The target is a PepSY domain-containing protein from Methylocystaceae, possibly a single domain of it: MARRADPSGGVDCLNGREARRAIAEKRAVTLAQALRTARDAWPGEVIDYRLCTYDGRVAYELTLLADDGRVGRVRVSASDGALLGVR

The starting binder is a nanobody: EVQLVESGGGLVQPGGSLRLSCTTSTSLSNILLMGWYRQAPGKQRELVASILNERLIDYADSMKGRFTISRDNARNTVFLEMNNLTTEDTAVYYCNAETLDRRGEPGDYWGQGTQVTVSS

Computed backbone of the complex, before any changes:
């Protein structure tokens, strides 16, 4: 009987103060760097952002608003600005 | 490249008010995020307030209700209005701007700082 790993890891998001501290201390790429990646994948204007930890890794969760009113969610690695997902 | 110049710092008595200004060398429409930070001697630099475009505003918890960040696009200036100041607000205040230009090149710029001293 094969053992099955549980994928239910926790998500912890930094508040705005903690997020800006991480960026200022160079522990995360800047919002502008992350937004460059995000807008290539989902064209829109950023209307919100969070920095969240996923299994010990920090990522941006960006909320973008398209011209037609649709909202996109884009995850970008905080360590190098790589695209991690779009939903 | 973007230059940021802070002004408006000075000496003020407890309970007083100051308005800091950060004038940018580029149109504010080219700036993604403006922020005010402060650093007291021997302490880490900390966020005071930030504004994403004209809508999303963050304040440090200890400053809510006393400080207001705002923009004047015609003057390329971001303000920090500080009210009910206490000696704990004594610090150098820095302006920060993050940009993303039309070619997708990100930028991160800091001013030289302006001293705010609150003393009786």
């Amino acid at each position: 009987m094969a053992r099955r790993a549980d994928p239910s890891g926790g998500v912890d998001c930094l508040n705005g103060r903690e997020a800006r501290r991480a960026i200022a201390e160079k522990r995360a790429v800047t919002l502008a760097q992350a937004l460059r990646t995000a807008r290539d994948a989902w064209p829109g204007e950023v209307i919100d952002y969070r920095l969240c930890t996923y299994d010990g890794r920090v990522a941006y969760e960006l909320t973008l608003l398209a011209d037609d009113g649709r909202v996109g969610r884009v995850r970008v690695s905080a360590s190098d600005g790589a695209l991690l997902g779009v939903r | 490249e973007v230059q940021l110049v802070e002004s408006g710092g000075g000496l003020v008595q407890p309970g007083g008010s100051l308005r800091l200004s950060c004038t940018t060398s580029t149109s504010l429409s080219n700036i993604l995020l403006m922020g005010w930070y402060r650093q007291a001697p021997g302490k880490q630099r900390e966020l005071v307030a930030s504004i994403l475009n004209e809508r999303l505003i963050d304040y440090a918890d200890s400053m809510k209700g006393r400080f207001t960040i705002s923009r004047d696009n015609a003057r390329n200036t971001v303000f920090l209005e500080m009210n009910n100041l206490t000696t704990e607000d004594t610090a150098v205040y820095y302006c920060n701007a993050e940009t993303l230009d039309r070619r997708g090149e990100p930028g991160d710029y800091w001013g030289q700082g302006t001293q705010v001293t609150v003393s009786s």

The site spans helical target residues (R20, I23, A24, L31, A32, Q33, L35, R36, R39), loop residue T30 and strand residues (E45 to Y49, L65). Numbering runs sequentially along each chain, not by an antibody scheme. All structures and outcomes here come from computational prediction rather than measurement. Each variant changes the binder and is compared with the parent sequence, the best design so far.

Problem: What does L32I do in CDR1?

Solution: The modelled interface improves, and I32 is carried forward. Leucine lies against target L31, A32 and L35, while isoleucine keeps A32 and L35. Binder L33 now reaches target L31, and binder L52 reaches target I47, so the new hydrophobic shape may help its neighbours settle.

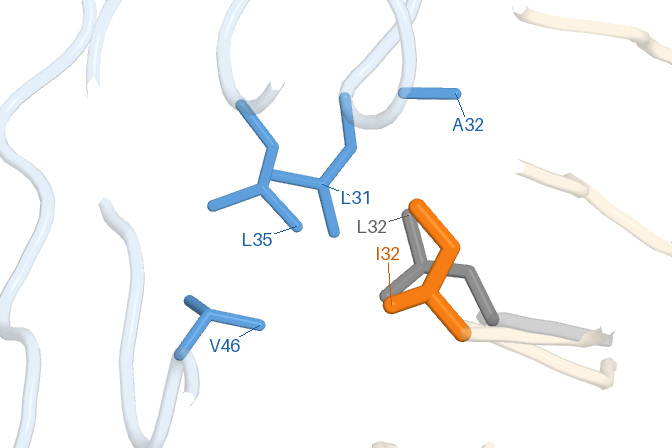
L32I beside target L31, A32 and L35, with the old side chain gray, the new one orange and target residues blue. Only one of the repeated predictions is pictured each time, with dashes for its possible hydrogen bonds; the text goes by what most predictions agree on, which may be fewer bonds.

Problem: How does L33R/E98D, in CDR1 and CDR3, fare?

Solution: The predicted loss is large. Binder L33 touches target R20 and L31, but arginine finds no stable partner. Binder E98 forms a salt bridge with target R20 and hydrogen bonds to the backbone of L31 and A32, all of which the shorter aspartate loses. The binder shifts position, and either change could be responsible.

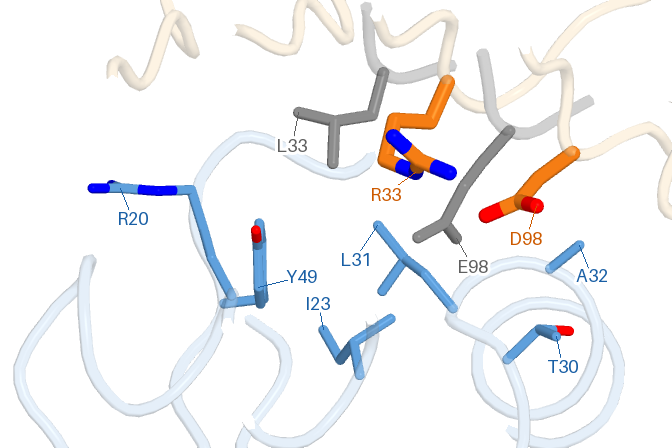
L33R/E98D with target R20, T30, L31 and A32.

Problem: What follows from L56Y in CDR2?

Solution: The calculation sees little difference. Leucine rests against target D48 and tyrosine against I47, apparently an even trade. The parent sequence keeps L56.

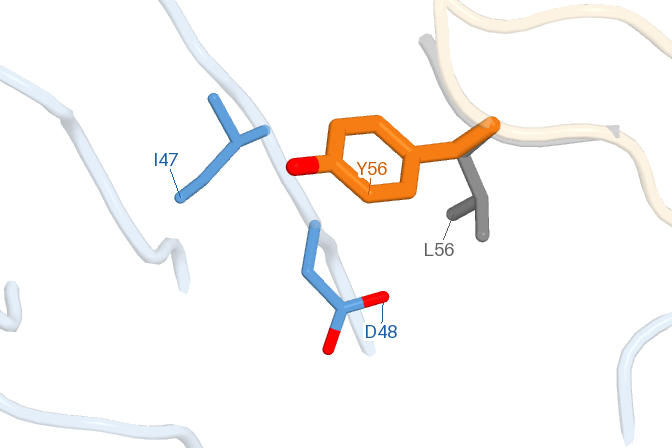
L56Y with target I47 and D48.

Problem: What is the effect of G107Q in CDR3?

Solution: The modelled interface deteriorates sharply. Glycine only grazes target A32, glutamine makes no lasting contact, and binder E98 loses its packing against target L31. These small differences hardly explain the result, though the loop may need glycine's backbone freedom.

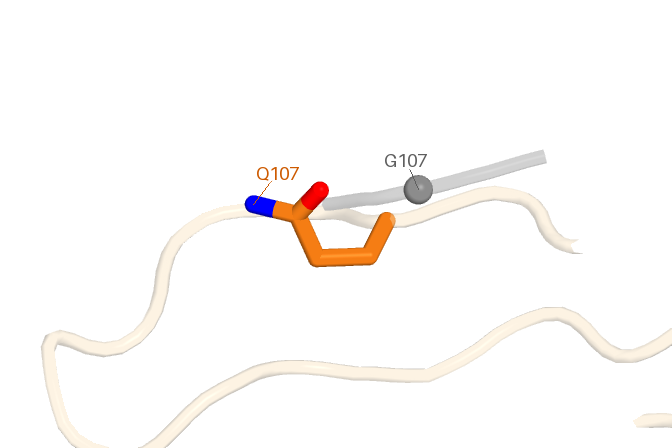
G107Q, with no target residue close enough to draw.

Problem: How does L100E, also in CDR3, compare?

Solution: It is predicted to bind worse. Leucine nestles among target L35, R36 and R39. Glutamate gains a salt bridge to R39 but gives up that packing, and binder P106 loses target R36. Covering L35 and the arginines' carbon stems seems worth more than pairing charges.

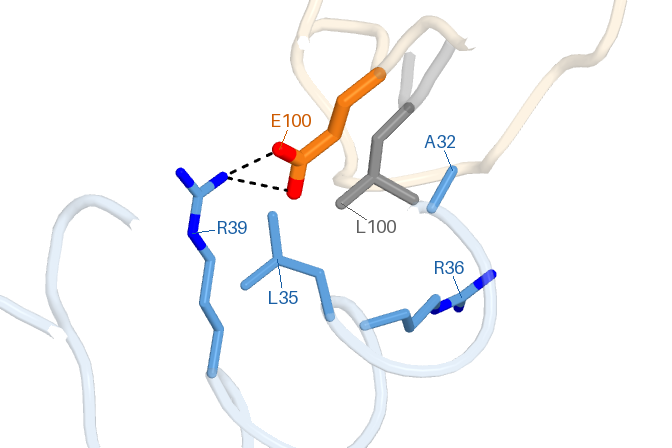
L100E with target L35, R36 and R39.

Problem: What happens with R55L in CDR2?

Solution: The prediction is essentially unchanged, and R55 stays. Both side chains lean on target I47, suggesting that arginine's carbon stem supplies a contact that leucine can match.

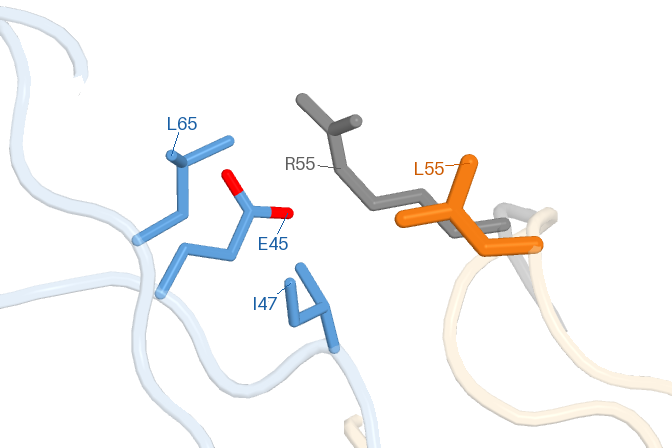
R55L with target E45, I47 and L65.

Problem: Does D58Q, in CDR2, alter the prediction?

Solution: Hardly, so it is not kept. Glutamine sits against target G16, which aspartate only brushes, while binder Q44 loses a hydrogen bond to target R21.

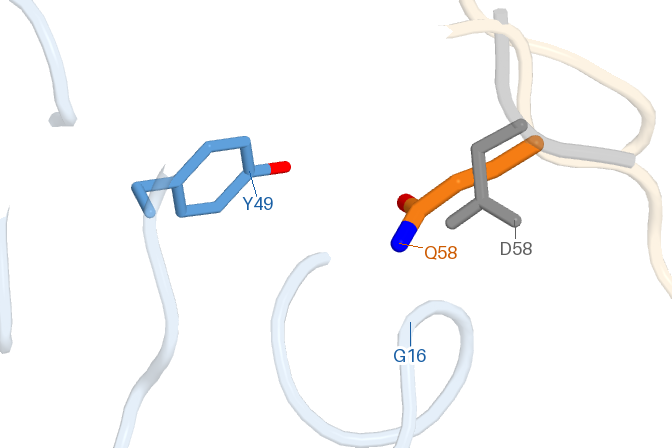
D58Q with target G16 and Y49.

Problem: What comes of T99S/P106E in CDR3?

Solution: The pair is strongly disfavored by the calculation, which can no longer place the binder reliably. In the parent sequence, T99 skims target A32, while P106 fits against target A32, Q33 and R36. This variant alone cannot separate the two changes.

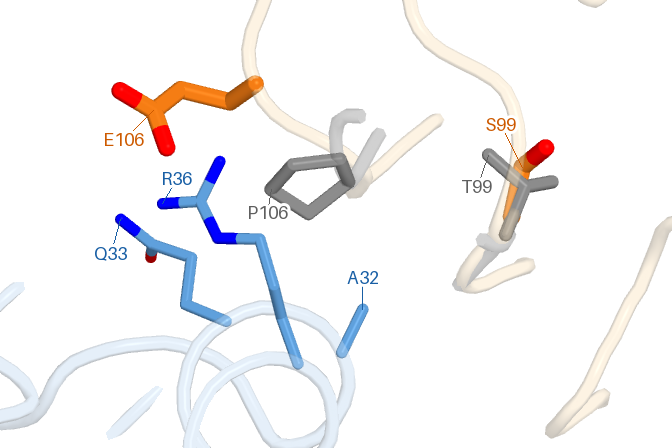
T99S/P106E laid onto the parent's pose, with target A32, Q33 and R36.

Problem: What does R55E do in CDR2?

Solution: It brings a predicted loss. Glutamate gives up arginine's contact with target I47 and finds no other. Since leucine is tolerated here, the likely trouble is a negative charge near target E45, together with the lost packing.

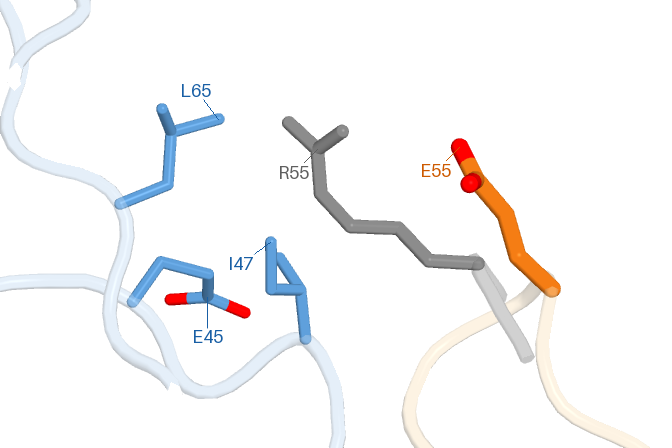
R55E with target E45, I47 and L65.

Problem: How does L33W fare in CDR1?

Solution: The calculation favors it, and W33 joins the parent sequence. Leucine touches target R20 and L31, whereas tryptophan concentrates on R20. Binder L52 trades target V46 for Y49, and binder Y37 loses its hydrogen bond to target R20. A broad ring lying against arginine may be the benefit, though the contacts do not establish this.

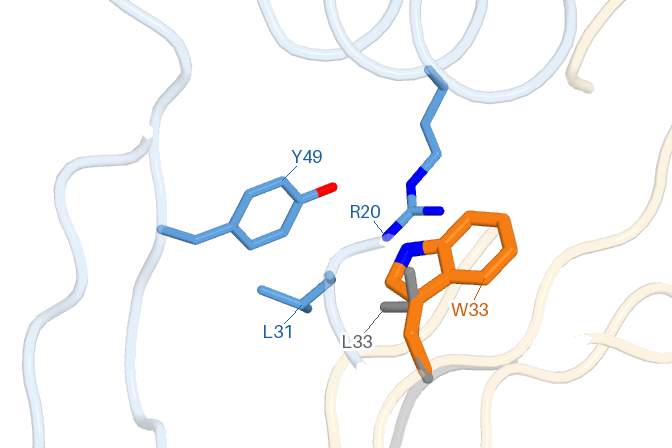
L33W with target R20, L31 and Y49.

Problem: What about T99S by itself?

Solution: The modelled interface is about as good as before, and T99 stays. Both residues only skim target A32. This points to P106E as the likely cause of the earlier pair's loss, perhaps because proline both stiffens CDR3 and fits the target helix.

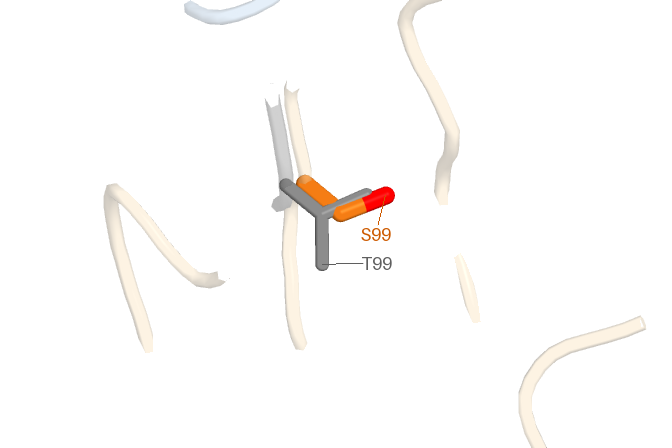
T99S, with no target residue within drawing range.

Problem: What is the effect of L100N in CDR3?

Solution: Predicted binding is much worse. Asparagine abandons leucine's place among target L35, R36 and R39, retaining only a glancing contact with R39. Binder E105 also loses its salt bridge to target R36. As with glutamate, a polar group seems a poor substitute for hydrophobic bulk.

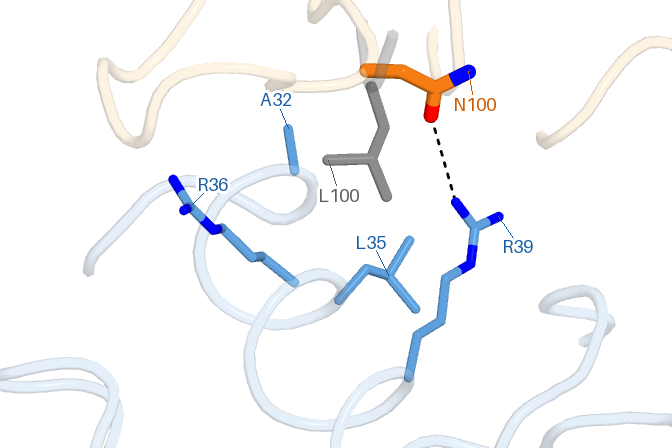
L100N with target L35, R36 and R39.

Problem: How does L56K/E105N, in CDR2 and CDR3, compare?

Solution: The result is a predicted gain, and both changes are kept. Binder L56 by now scarcely meets target D48, whereas lysine lies against it and forms a salt bridge. Binder N105 gives up glutamate's salt bridge to target R36 and has no steady partner. The new charge pair is a plausible explanation, but neither change is tested alone.

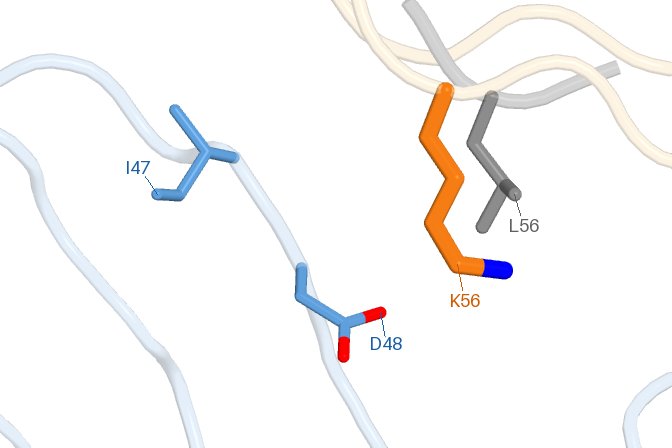
L56K with target I47 and D48.

Problem: What follows from D108Y in CDR3?

Solution: The modelled interface improves, and Y108 is carried forward. Aspartate is only just in reach of target T30, while tyrosine covers both T30 and I23. Binder E98 also gains a hydrogen bond to target T30. The ring probably buries nonpolar surface that aspartate leaves exposed.

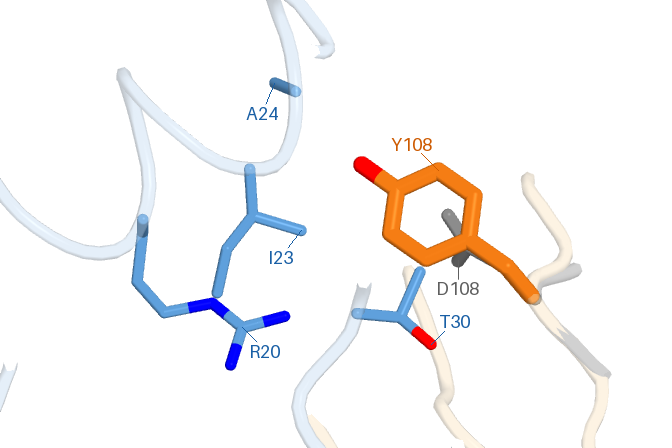
D108Y with target R20, I23, A24 and T30.

Problem: What does R55H/Y108F do in CDR2 and CDR3?

Solution: The calculation has no real preference, so the parent sequence stands. Binder R55 now touches target E45 and I47, with a salt bridge to E45, and histidine keeps both partners with a hydrogen bond instead. Binder F108 still covers target I23 and T30, suggesting that the ring matters more than tyrosine's hydroxyl.

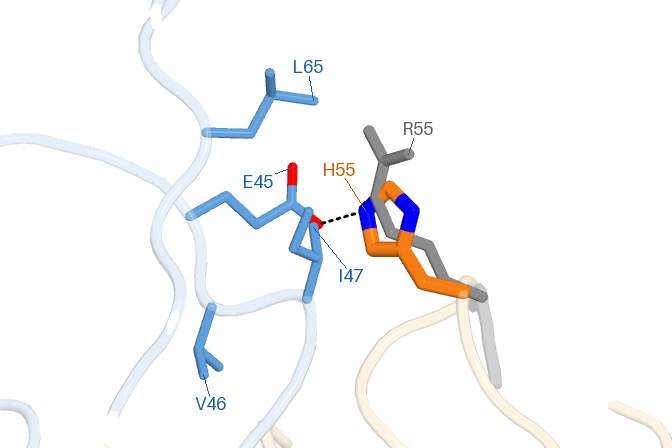
R55H with target E45, V46, I47 and L65.

Problem: How does L100I/G104A fare in CDR3?

Solution: Predicted binding stays level, and neither change is kept. Isoleucine holds target L35 and exchanges R36 and R39 for A32, consistent with a preference for hydrophobic side chains here. Binder A104, like glycine, only brushes target R36.

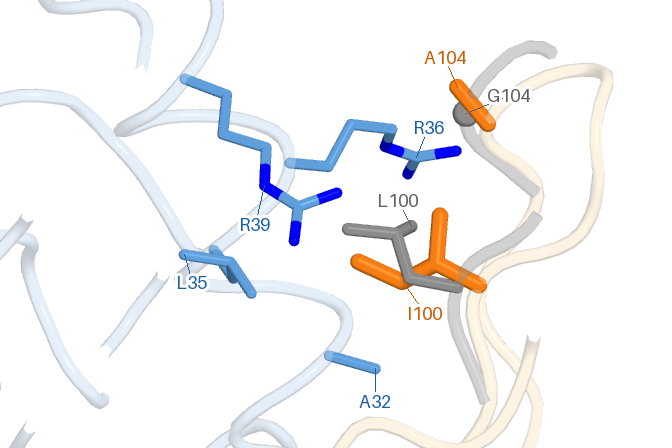
L100I/G104A with target A32, L35, R36 and R39.

Problem: What happens with T99D in CDR3?

Solution: There is no appreciable predicted effect, and T99 remains. Aspartate, like threonine and serine, merely grazes target A32, so this side chain appears to contribute little.

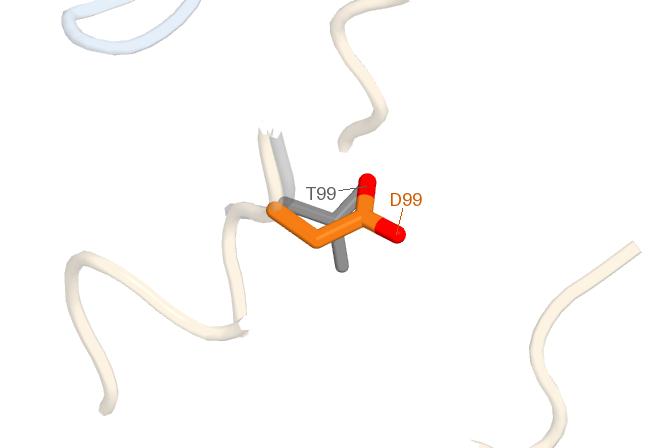
T99D, with no target residue near enough to show.

Problem: What comes of W33F in CDR1?

Solution: The two are about equal in the calculation, and W33 stays. Phenylalanine keeps target R20 and adds Y49, while binder Y37 regains its hydrogen bond to target R20. Either aromatic ring seems to suit this spot.

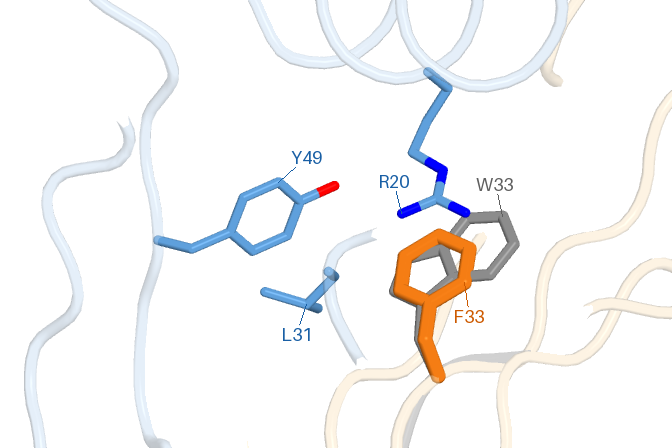
W33F with target R20, L31 and Y49.

The best design carries L32I/L33W/L56K/E105N/D108Y, has a confidently modelled interface and is predicted to bind far better than the start: EVQLVESGGGLVQPGGSLRLSCTTSTSLSNIIWMGWYRQAPGKQRELVASILNERKIDYADSMKGRFTISRDNARNTVFLEMNNLTTEDTAVYYCNAETLDRRGNPGYYWGQGTQVTVSS

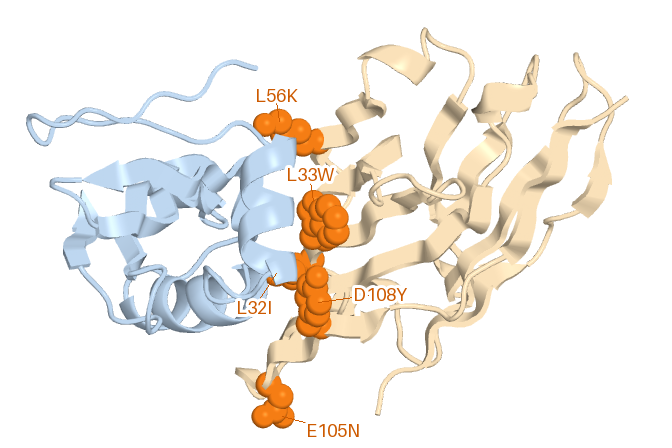
The final complex, with the target pale blue, the binder pale orange and side chains that differ from the start as orange spheres.

Against the target's helices, the predictions favor hydrophobic cover: isoleucine at binder 32 against target L31, A32 and L35, leucine or possibly isoleucine at binder 100 against target L35, and proline at binder 106 against target A32, Q33 and R36. They favor aromatic rings at binder 33, against target R20, and at binder 108, over target I23 and T30. Between these, binder E98 pairs with target R20 and hydrogen bonds to target T30 and the backbone of L31 and A32.

Along the target's strand, the favored design lays binder L52 across target V46 to Y49 and pairs binder K56 with target D48, while binder 55 accepts arginine, leucine or histidine against target I47. The predictions disfavor glutamate at binder 55, glutamate or asparagine at 100, glutamine in place of G107, the L33R/E98D pair and probably glutamate in place of P106.